Designing a minibinder for a BON domain-containing protein

The target, a BON domain-containing protein from Betaproteobacteria: MKMQLHALPFDSQIRVLKAVDDQIITAKIQTALVQHESMQHAFIHVQTFAGGVELTGWVSKAAQKQLAVALAADIQGVSYVVNNLSVRG

The starting binder: SDEEFRELAEEILGFLAEVAEERPEFADYYEAAEELAEEYLEEGSVVRPVQYALAQLSNVKYKAGDDEEIEAAFNYYEDRFRELVDEAER

Co-folded model of the target and the binder:
Amino acid sequence: MKMQLHALPFDSQIRVLKAVDDQIITAKIQTALVQHESMQHAFIHVQTFAGGVELTGWVSKAAQKQLAVALAADIQGVSYVVNNLSVRG
Amino acid sequence: SDEEFRELAEEILGFLAEVAEERPEFADYYEAAEELAEEYLEEGSVVRPVQYALAQLSNVKYKAGDDEEIEAAFNYYEDRFRELVDEAER
Repeated sequence: MKMQLHALPFDSQIRVLKAVDDQIITAKIQTALVQHESMQHAFIHVQTFAGGVELTGWVSKAAQKQLAVALAADIQGVSYVVNNLSVRG
Repeated sequence: SDEEFRELAEEILGFLAEVAEERPEFADYYEAAEELAEEYLEEGSVVRPVQYALAQLSNVKYKAGDDEEIEAAFNYYEDRFRELVDEAER
């Protein structure tokens, strides 16, 4: 398939591949947060950029902040986690 | 209440379905949310369907960019979820 190799310069191809990786990491973190039994009554916004992950939003208990960071940090491709979660109430 | 959480999940799924009909590039987000919501509801979980549907709507919002209707819907449903959680814990 010759068309795809000609469509993008090399730097743009790298940027597209990095963006796909960020979307995959975001989805894995979102799934892990929803599946964990201790993460009920919370909603966490997840943004990933170049392996850095920012968590914003709200949790019900302080322990959930620590758990959310641990779950995000365990996802392959995550280099660091910025925890900007608030405890509601 | 459990019924209020279930109703909220159904409303979010309904919005995702409408978006998917108008913009087929978002169909996968609706299908993922619907599939997992059915699994969680069969297990008796009413909160996780809301969380996952909101996560899919957040992904749609991110990919859609400057879509004011989608952003407003996300903020509305997130606020309703937060209110229901506040009520459930008090």

All structures and binding effects here are predicted by computer, not measured.

Step 1. Problem: If the binder's Ala55 to Thr, Phe74 to Asn and Arg82 to Ile were the only differences from the baseline, the best design so far, would predicted binding remain the same? Solution: No, it would decrease. In the baseline, Ala55 in helix 3 touches target Gln30, while in helix 4 Phe74 lies against target Phe43 and His45, and Arg82 against target Trp58. The variant cannot be placed reliably, so no single replacement can be blamed.

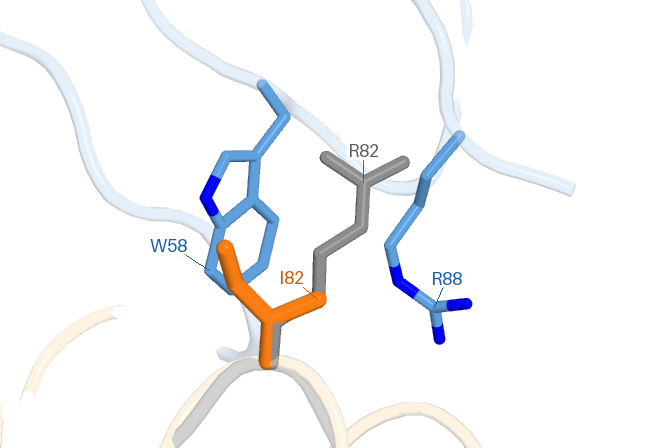
Arg82 to Ile, overlaid on the baseline pose near target Trp58 and Arg88, with the old side chain gray, the new one orange and target residues blue. The close-ups each come from a single predicted structure, whose polar contacts are dashed; the discussion ignores those that don't recur across predictions.

Step 2. Problem: Gln51 to Lys in the binder: good idea or bad idea? Solution: Bad idea; predicted binding drops. Gln51, in helix 3, touches target Val34 and hydrogen-bonds to the backbone of target Met39 and Ala42. Lysine yields no dependable complex, perhaps because a long, charged side chain cannot reproduce the amide's bonds.

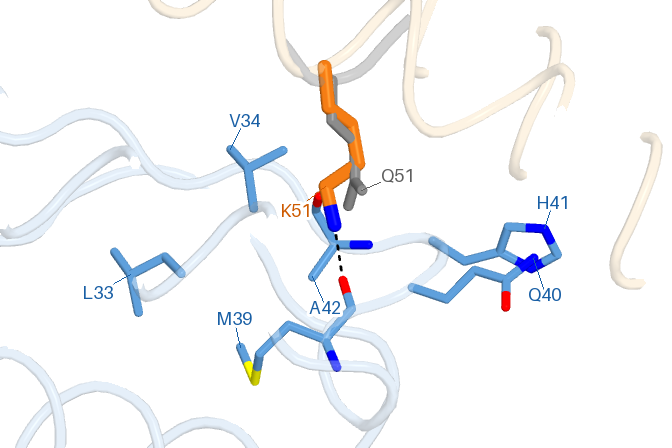
Gln51 to Lys, with target Val34, Met39 and Ala42.

Step 3. Problem: Does the binder's Val85 to Arg leave binding unchanged? Solution: No, predicted binding goes down. Val85, in helix 4, nestles against target His41, Trp58 and Arg88, with a backbone hydrogen bond to the last. The variant's position is uncertain. Arginine may crowd this spot and repel target Arg88.

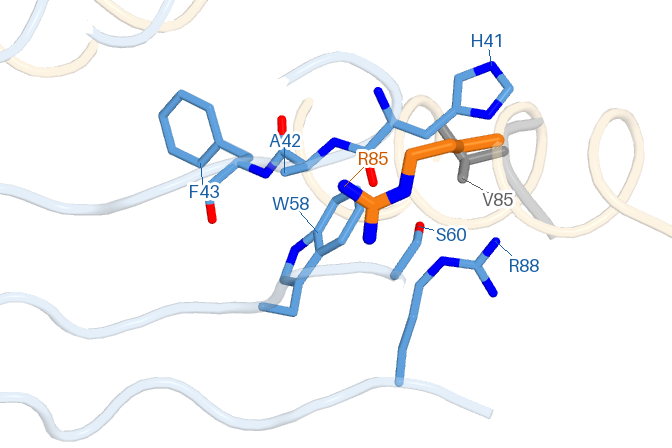
Val85 to Arg, overlaid on the baseline pose near target His41, Trp58 and Arg88.

Step 4. Problem: How does a binder with Tyr52 to Phe, Phe81 to Ile and Arg82 to Val compare with the baseline? Solution: Its predicted affinity falls short. Tyr52, in helix 3, rests on target Val34. Phe81, in helix 4, meets target Phe43 and Trp58, and Arg82 also meets Trp58. No clear binding mode emerges. Losing the ring at 81 is a plausible cause, but this step does not isolate it.

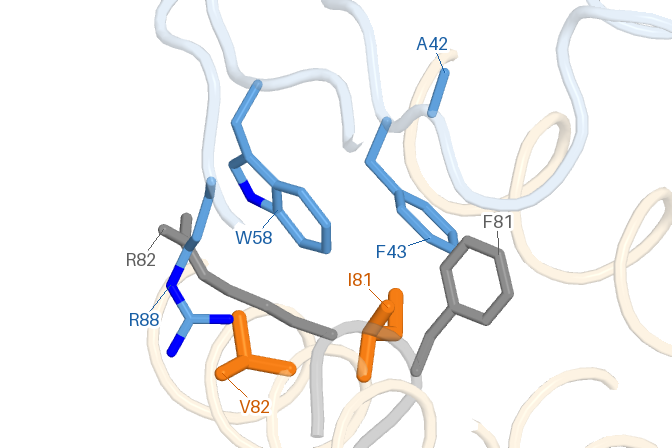
Phe81 to Ile and Arg82 to Val, with target Phe43, Trp58 and Arg88.

Step 5. Problem: If the binder's Glu89 to Asn were the only difference, would predicted binding remain the same? Solution: Yes, roughly, and the baseline stays. Glu89, late in helix 4, hydrogen-bonds to target His41 and Ser60, leans on His41 and forms a salt bridge with target Arg88. Asparagine keeps only the His41 bond. Binder Val85 stops packing against target Arg88, and binder Arg82 comes close to that like charge. A new bond from binder Lys63 to target Gln23 may offset these costs.

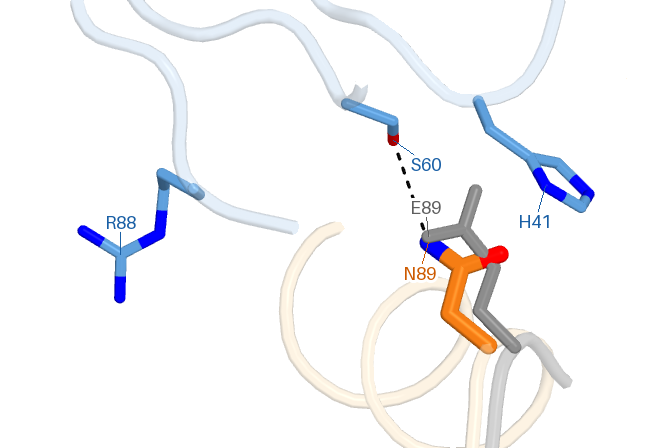
Glu89 to Asn, with target His41, Ser60 and Arg88.

Step 6. Problem: Is the binder's Phe81 to Trp a good idea or a bad one? Solution: A bad one; computed binding drops. Phenylalanine fits against target Phe43 and Trp58, whereas tryptophan gives no trustworthy arrangement. Its double ring may be too large for the space.

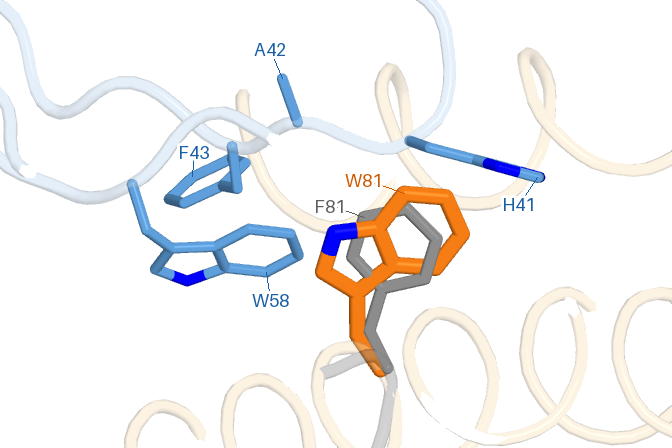
Phe81 to Trp, overlaid on the baseline pose near target Phe43 and Trp58.

Step 7. Problem: Do Arg48 to Met, Leu54 to Val and Ala55 to Val, all in binder helix 3, leave binding unchanged? Solution: No, modelled binding goes down. Arg48 touches target Val34 and hydrogen-bonds to the backbone there and at Gln35. Leu54 contacts target Phe43, and Ala55 target Gln30. Methionine cannot donate arginine's bonds and valine has less reach than leucine, but the variant's fit is too uncertain to show which matters.

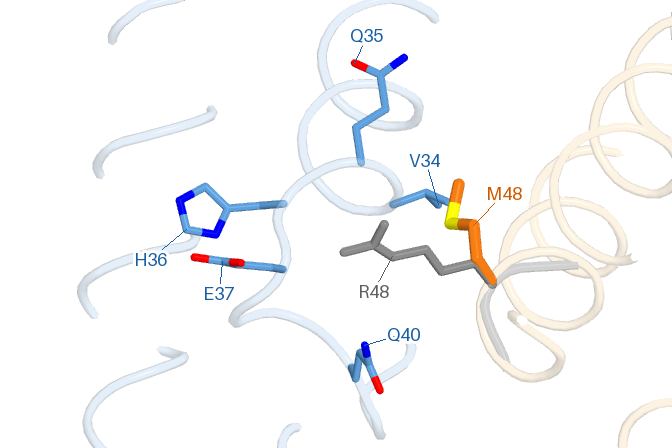
Arg48 to Met, overlaid on the baseline pose near target Val34 and Gln35.

Step 8. Problem: How does the binder's Phe81 to Tyr variant compare with the baseline? Solution: It falls short in predicted affinity. Tyrosine adds just a hydroxyl to the ring that meets target Phe43 and Trp58, yet no convincing complex results. Together with tryptophan, this suggests a snug site with little tolerance for extra bulk or polarity.

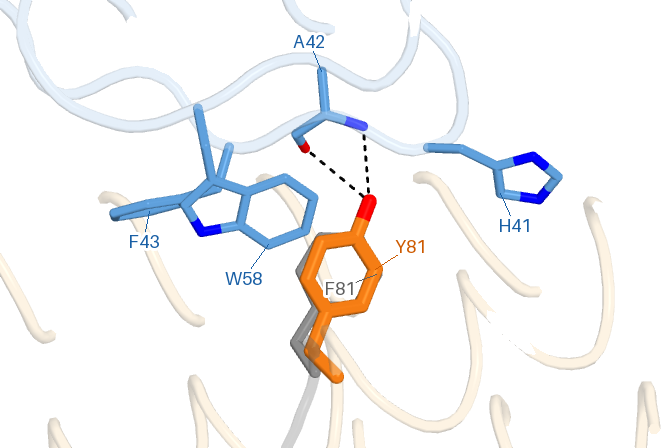
Phe81 to Tyr, with target Phe43 and Trp58.

Step 9. Problem: With only Leu54 to Ser, Asn59 to Arg and Arg82 to Leu in the binder, would predicted binding remain the same? Solution: No, it would decrease. In the baseline, Leu54 covers target Phe43, Asn59 in helix 3 hydrogen-bonds to target Gln30, and Arg82 touches target Trp58. The variant has no well-defined placement. Serine offers little nonpolar surface and arginine may overshoot Gln30, though neither is tested alone.

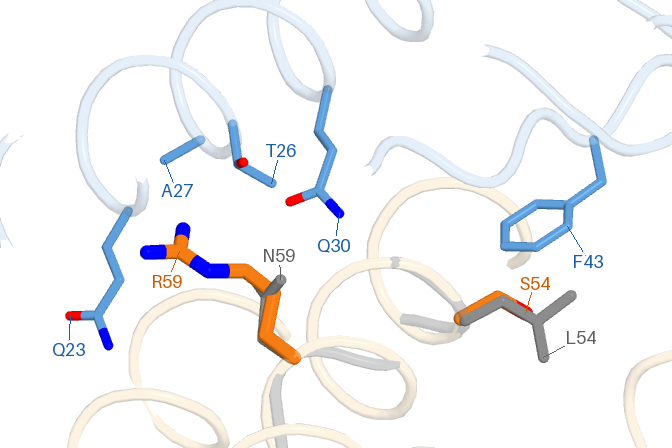
Asn59 to Arg and Leu54 to Ser, overlaid on the baseline pose near target Gln30 and Phe43.

Step 10. Problem: Asn59 to Trp, Arg82 to Ile and Glu89 to Thr in the binder: good idea or bad idea? Solution: Bad idea; expected binding drops. The original residues engage target Gln30, Trp58 and the His41, Ser60 and Arg88 group, respectively. How the variant sits is unresolved. Since position 89 tolerates asparagine, the bulky ring at 59 is a reasonable but unproven suspect.

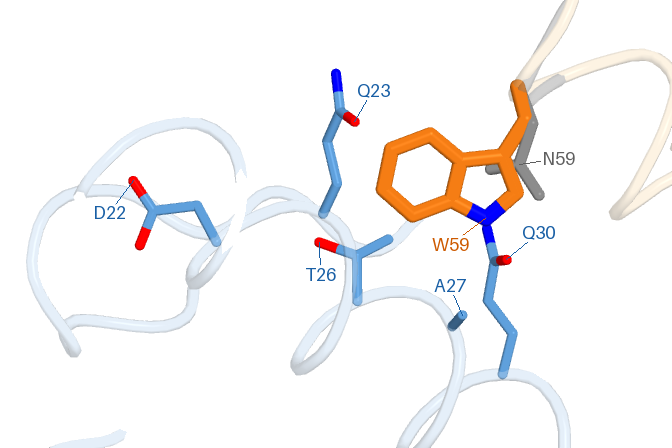
Asn59 to Trp, overlaid on the baseline pose near target Gln23, Ala27 and Gln30.

Step 11. Problem: Does Arg90 to Asp, at the binder's tail, leave binding unchanged? Solution: No, predicted binding goes down. Arg90 has no lasting contact with the target, yet reversing its charge leaves the complex in doubt. The contacts do not explain this.

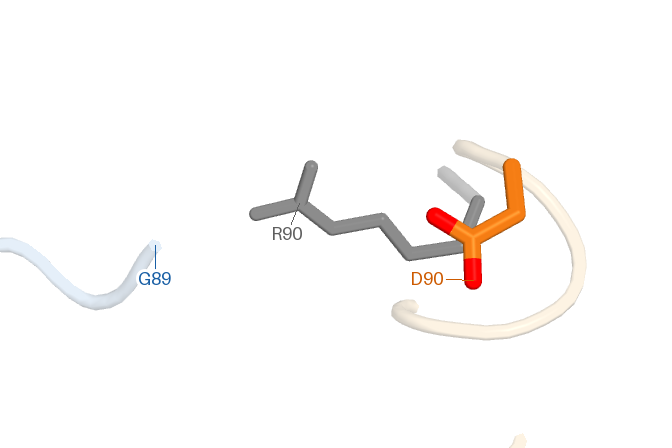
Arg90 to Asp, with target Gly89.

Step 12. Problem: How does the binder's Arg82 to Ala variant compare with the baseline? Solution: It outperforms it in predicted affinity and becomes the new baseline. Alanine still touches target Trp58, so the long side chain seems unnecessary, and removing a positive charge near target Arg88 may help. The contacts alone do not explain the gain: binder Gln51 loses its packing on target Val34, Val85 its packing on target Arg88, and Glu89 its salt bridge. Earlier uncharged residues at 82 all come with other replacements, so they do not test this idea.

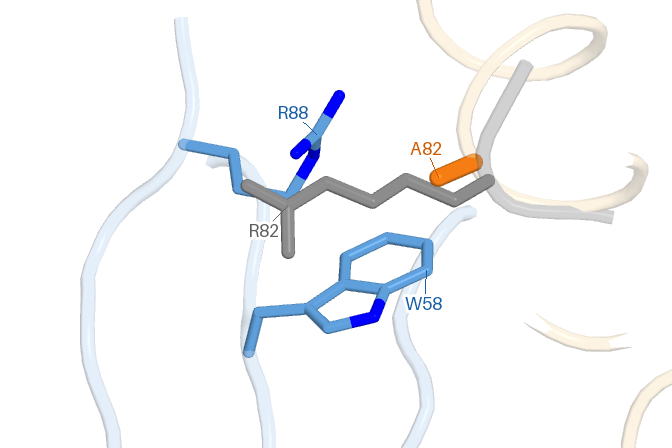
Arg82 to Ala, with target Trp58 and Arg88.

Step 13. Problem: If the binder's Lys63 to Glu, Glu78 to Ala and Ala82 to Arg were the only differences, would predicted binding remain the same? Solution: No, it would decrease sharply. Lys63 in helix 3 only grazes target Gln23, while in helix 4 Glu78 lies against target Phe43 and Ala82 against target Trp58. The variant finds no credible fit. Undoing the previous gain probably contributes, but the other replacements may too.

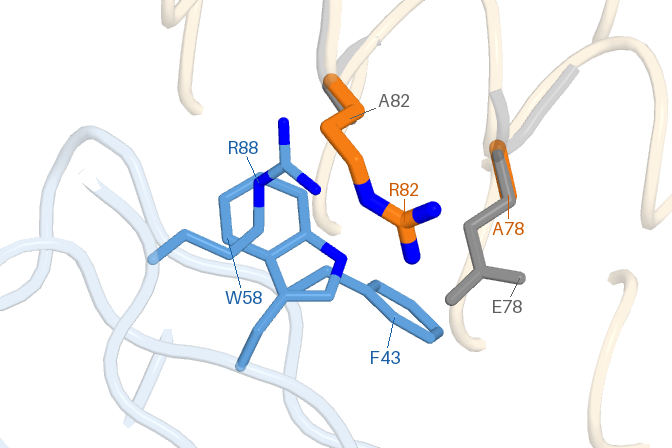
Ala82 to Arg and Glu78 to Ala, overlaid on the baseline pose near target Phe43, Trp58 and Arg88.

Step 14. Problem: Is the binder's Leu54 to Phe a good idea or a bad one? Solution: A bad one; modelled binding drops. Leucine sits against target Phe43, and with phenylalanine the placement becomes unreliable. A rigid ring may fit less well than leucine's smaller, branched chain.

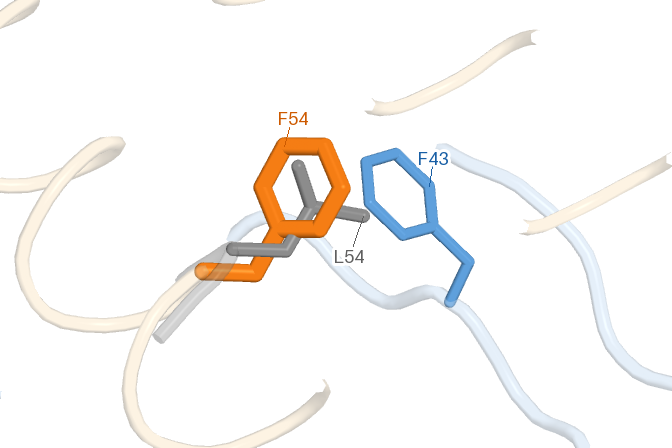
Leu54 to Phe, with target Phe43.

Step 15. Problem: Does the binder's Gln51 to Asn leave binding unchanged? Solution: No, predicted binding goes up greatly, and this becomes the baseline. The shorter amide keeps the hydrogen bond to the backbone of target Ala42 and trades Met39 for Gln40. Binder Leu36 now touches target Val34, and binder Tyr52 and Gln56 reach target Gln30, by packing and a hydrogen bond respectively. Binder Glu78 loses its contact with target Phe43. Asparagine may let helix 3 settle closer, which the long lysine would not.

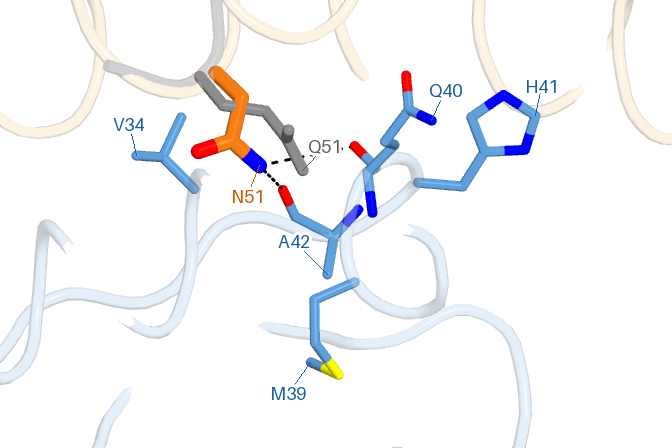
Gln51 to Asn, with target Met39, Gln40 and Ala42.

Step 16. Problem: How does the binder's Asp86 to Met variant compare with the baseline? Solution: It falls far short in predicted affinity. Asp86, in helix 4, forms a salt bridge with target Arg88, whereas neutral methionine makes no persistent target contact. The charge pair appears important.

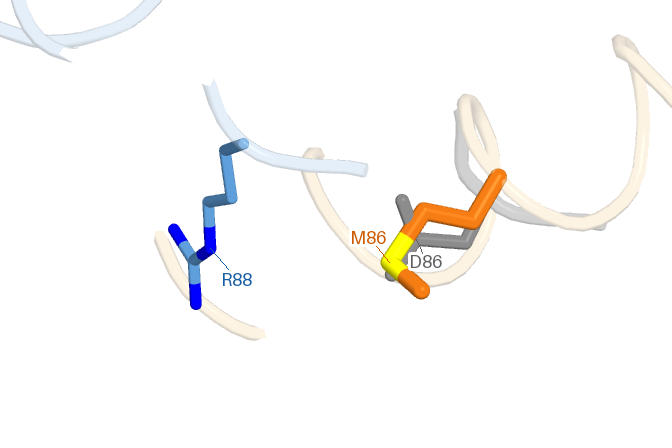
Asp86 to Met, with target Arg88.

Step 17. Problem: If the binder's Phe81 to Ile were the only difference, would predicted binding remain the same? Solution: No, it would decrease steeply. Tested apart from its step 4 companions, isoleucine again gives no reliable complex. It probably cannot match a flat ring against target Phe43 and Trp58. With tryptophan and tyrosine also losing, shape seems to matter as much as hydrophobicity.

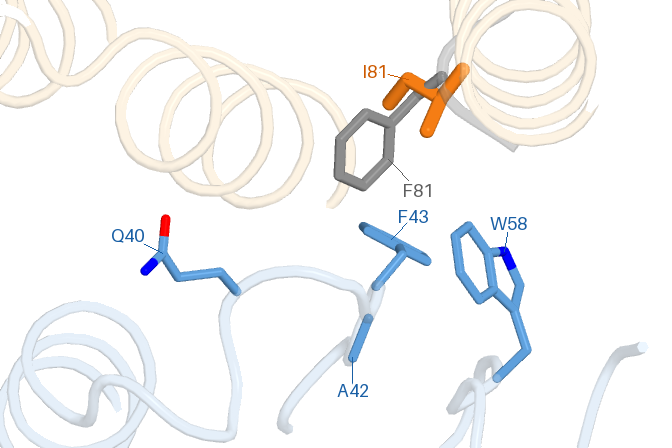
Phe81 to Ile, overlaid on the baseline pose near target Phe43 and Trp58.

Step 18. Problem: Leu36 to Ile, Glu43 to Lys and Asn59 to Thr in the binder: good idea or bad idea? Solution: Good idea; predicted affinity rises, and all three enter the baseline. In helix 2, Ile36 keeps the contact with target Val34, and neither residue at 43 steadily touches the target. Thr59 keeps the hydrogen bond to target Gln30. Binder Arg48 loses its bonds to the backbone of target Val34 and Gln35, and binder Tyr62 leaves target His45. These contacts do not account for the gain, and no one replacement can take the credit.

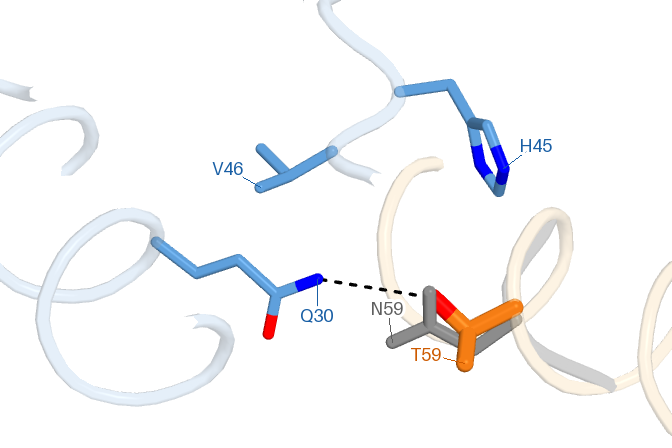
Asn59 to Thr, with target Gln30 and His45.

Step 19. Problem: Do the binder's Tyr52 to Phe, Ala55 to Val and Glu89 to Leu leave binding unchanged? Solution: Yes, predicted binding is about the same, so they are not kept. Phe52 contacts target Gln30 and Val34 as tyrosine does, and Val55 presses on target Gln30 and Phe43, which alanine only brushes. Leu89 still touches target His41 but loses the hydrogen bond to it and a salt bridge with target Lys61. Binder Asn51 regains a bond to the backbone of target Ala42, while binder Phe81 slips off target Phe43. Gains and losses may cancel.

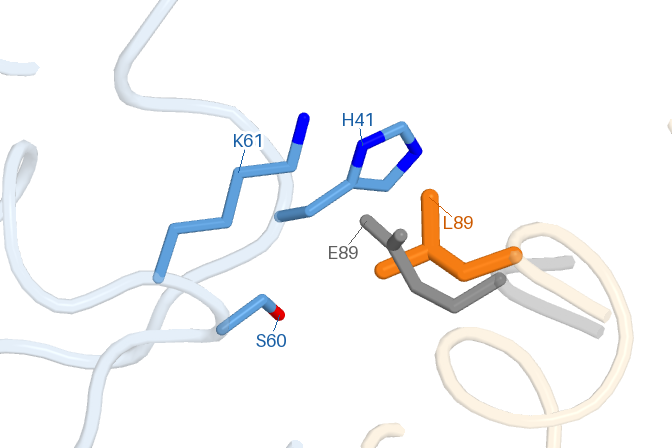
Glu89 to Leu, with target His41, Ser60 and Lys61.

The best design overall comes from step 18 and carries Leu36 to Ile, Glu43 to Lys, Gln51 to Asn, Asn59 to Thr and Arg82 to Ala. It is predicted to bind far better than the start, with a confidently modelled interface.

Its sequence: SDEEFRELAEEILGFLAEVAEERPEFADYYEAAEEIAEEYLEKGSVVRPVNYALAQLSTVKYKAGDDEEIEAAFNYYEDRFAELVDEAER

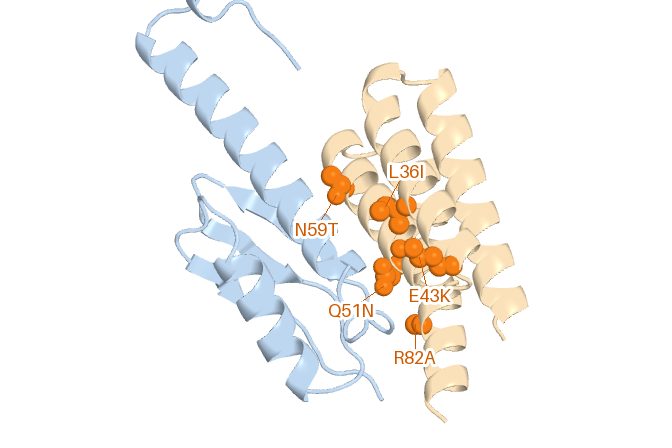
The whole final complex, with the target pale blue, the binder pale orange and side chains that differ from the start as orange spheres.

The predictions favor closely fitted nonpolar side chains over the target's Phe43, Trp58 and His41. On the binder, that means phenylalanine at 81, leucine at 54, valine at 85 and a small alanine at 82, with Phe74 adding cover. They also favor a short amide at 51 to bond with the target backbone at Gln40, and an acidic residue at 86 to pair with target Arg88.

Around these, binder Gln56 and Thr59 hydrogen-bond to target Gln30, and binder Ile36 and Tyr52 cover target Val34. Binder position 89 appears more forgiving. The predictions argue against tryptophan, tyrosine or isoleucine at 81, phenylalanine at 54, lysine at 51, arginine at 82 or 85, losing the charge at 86, and aspartate at 90.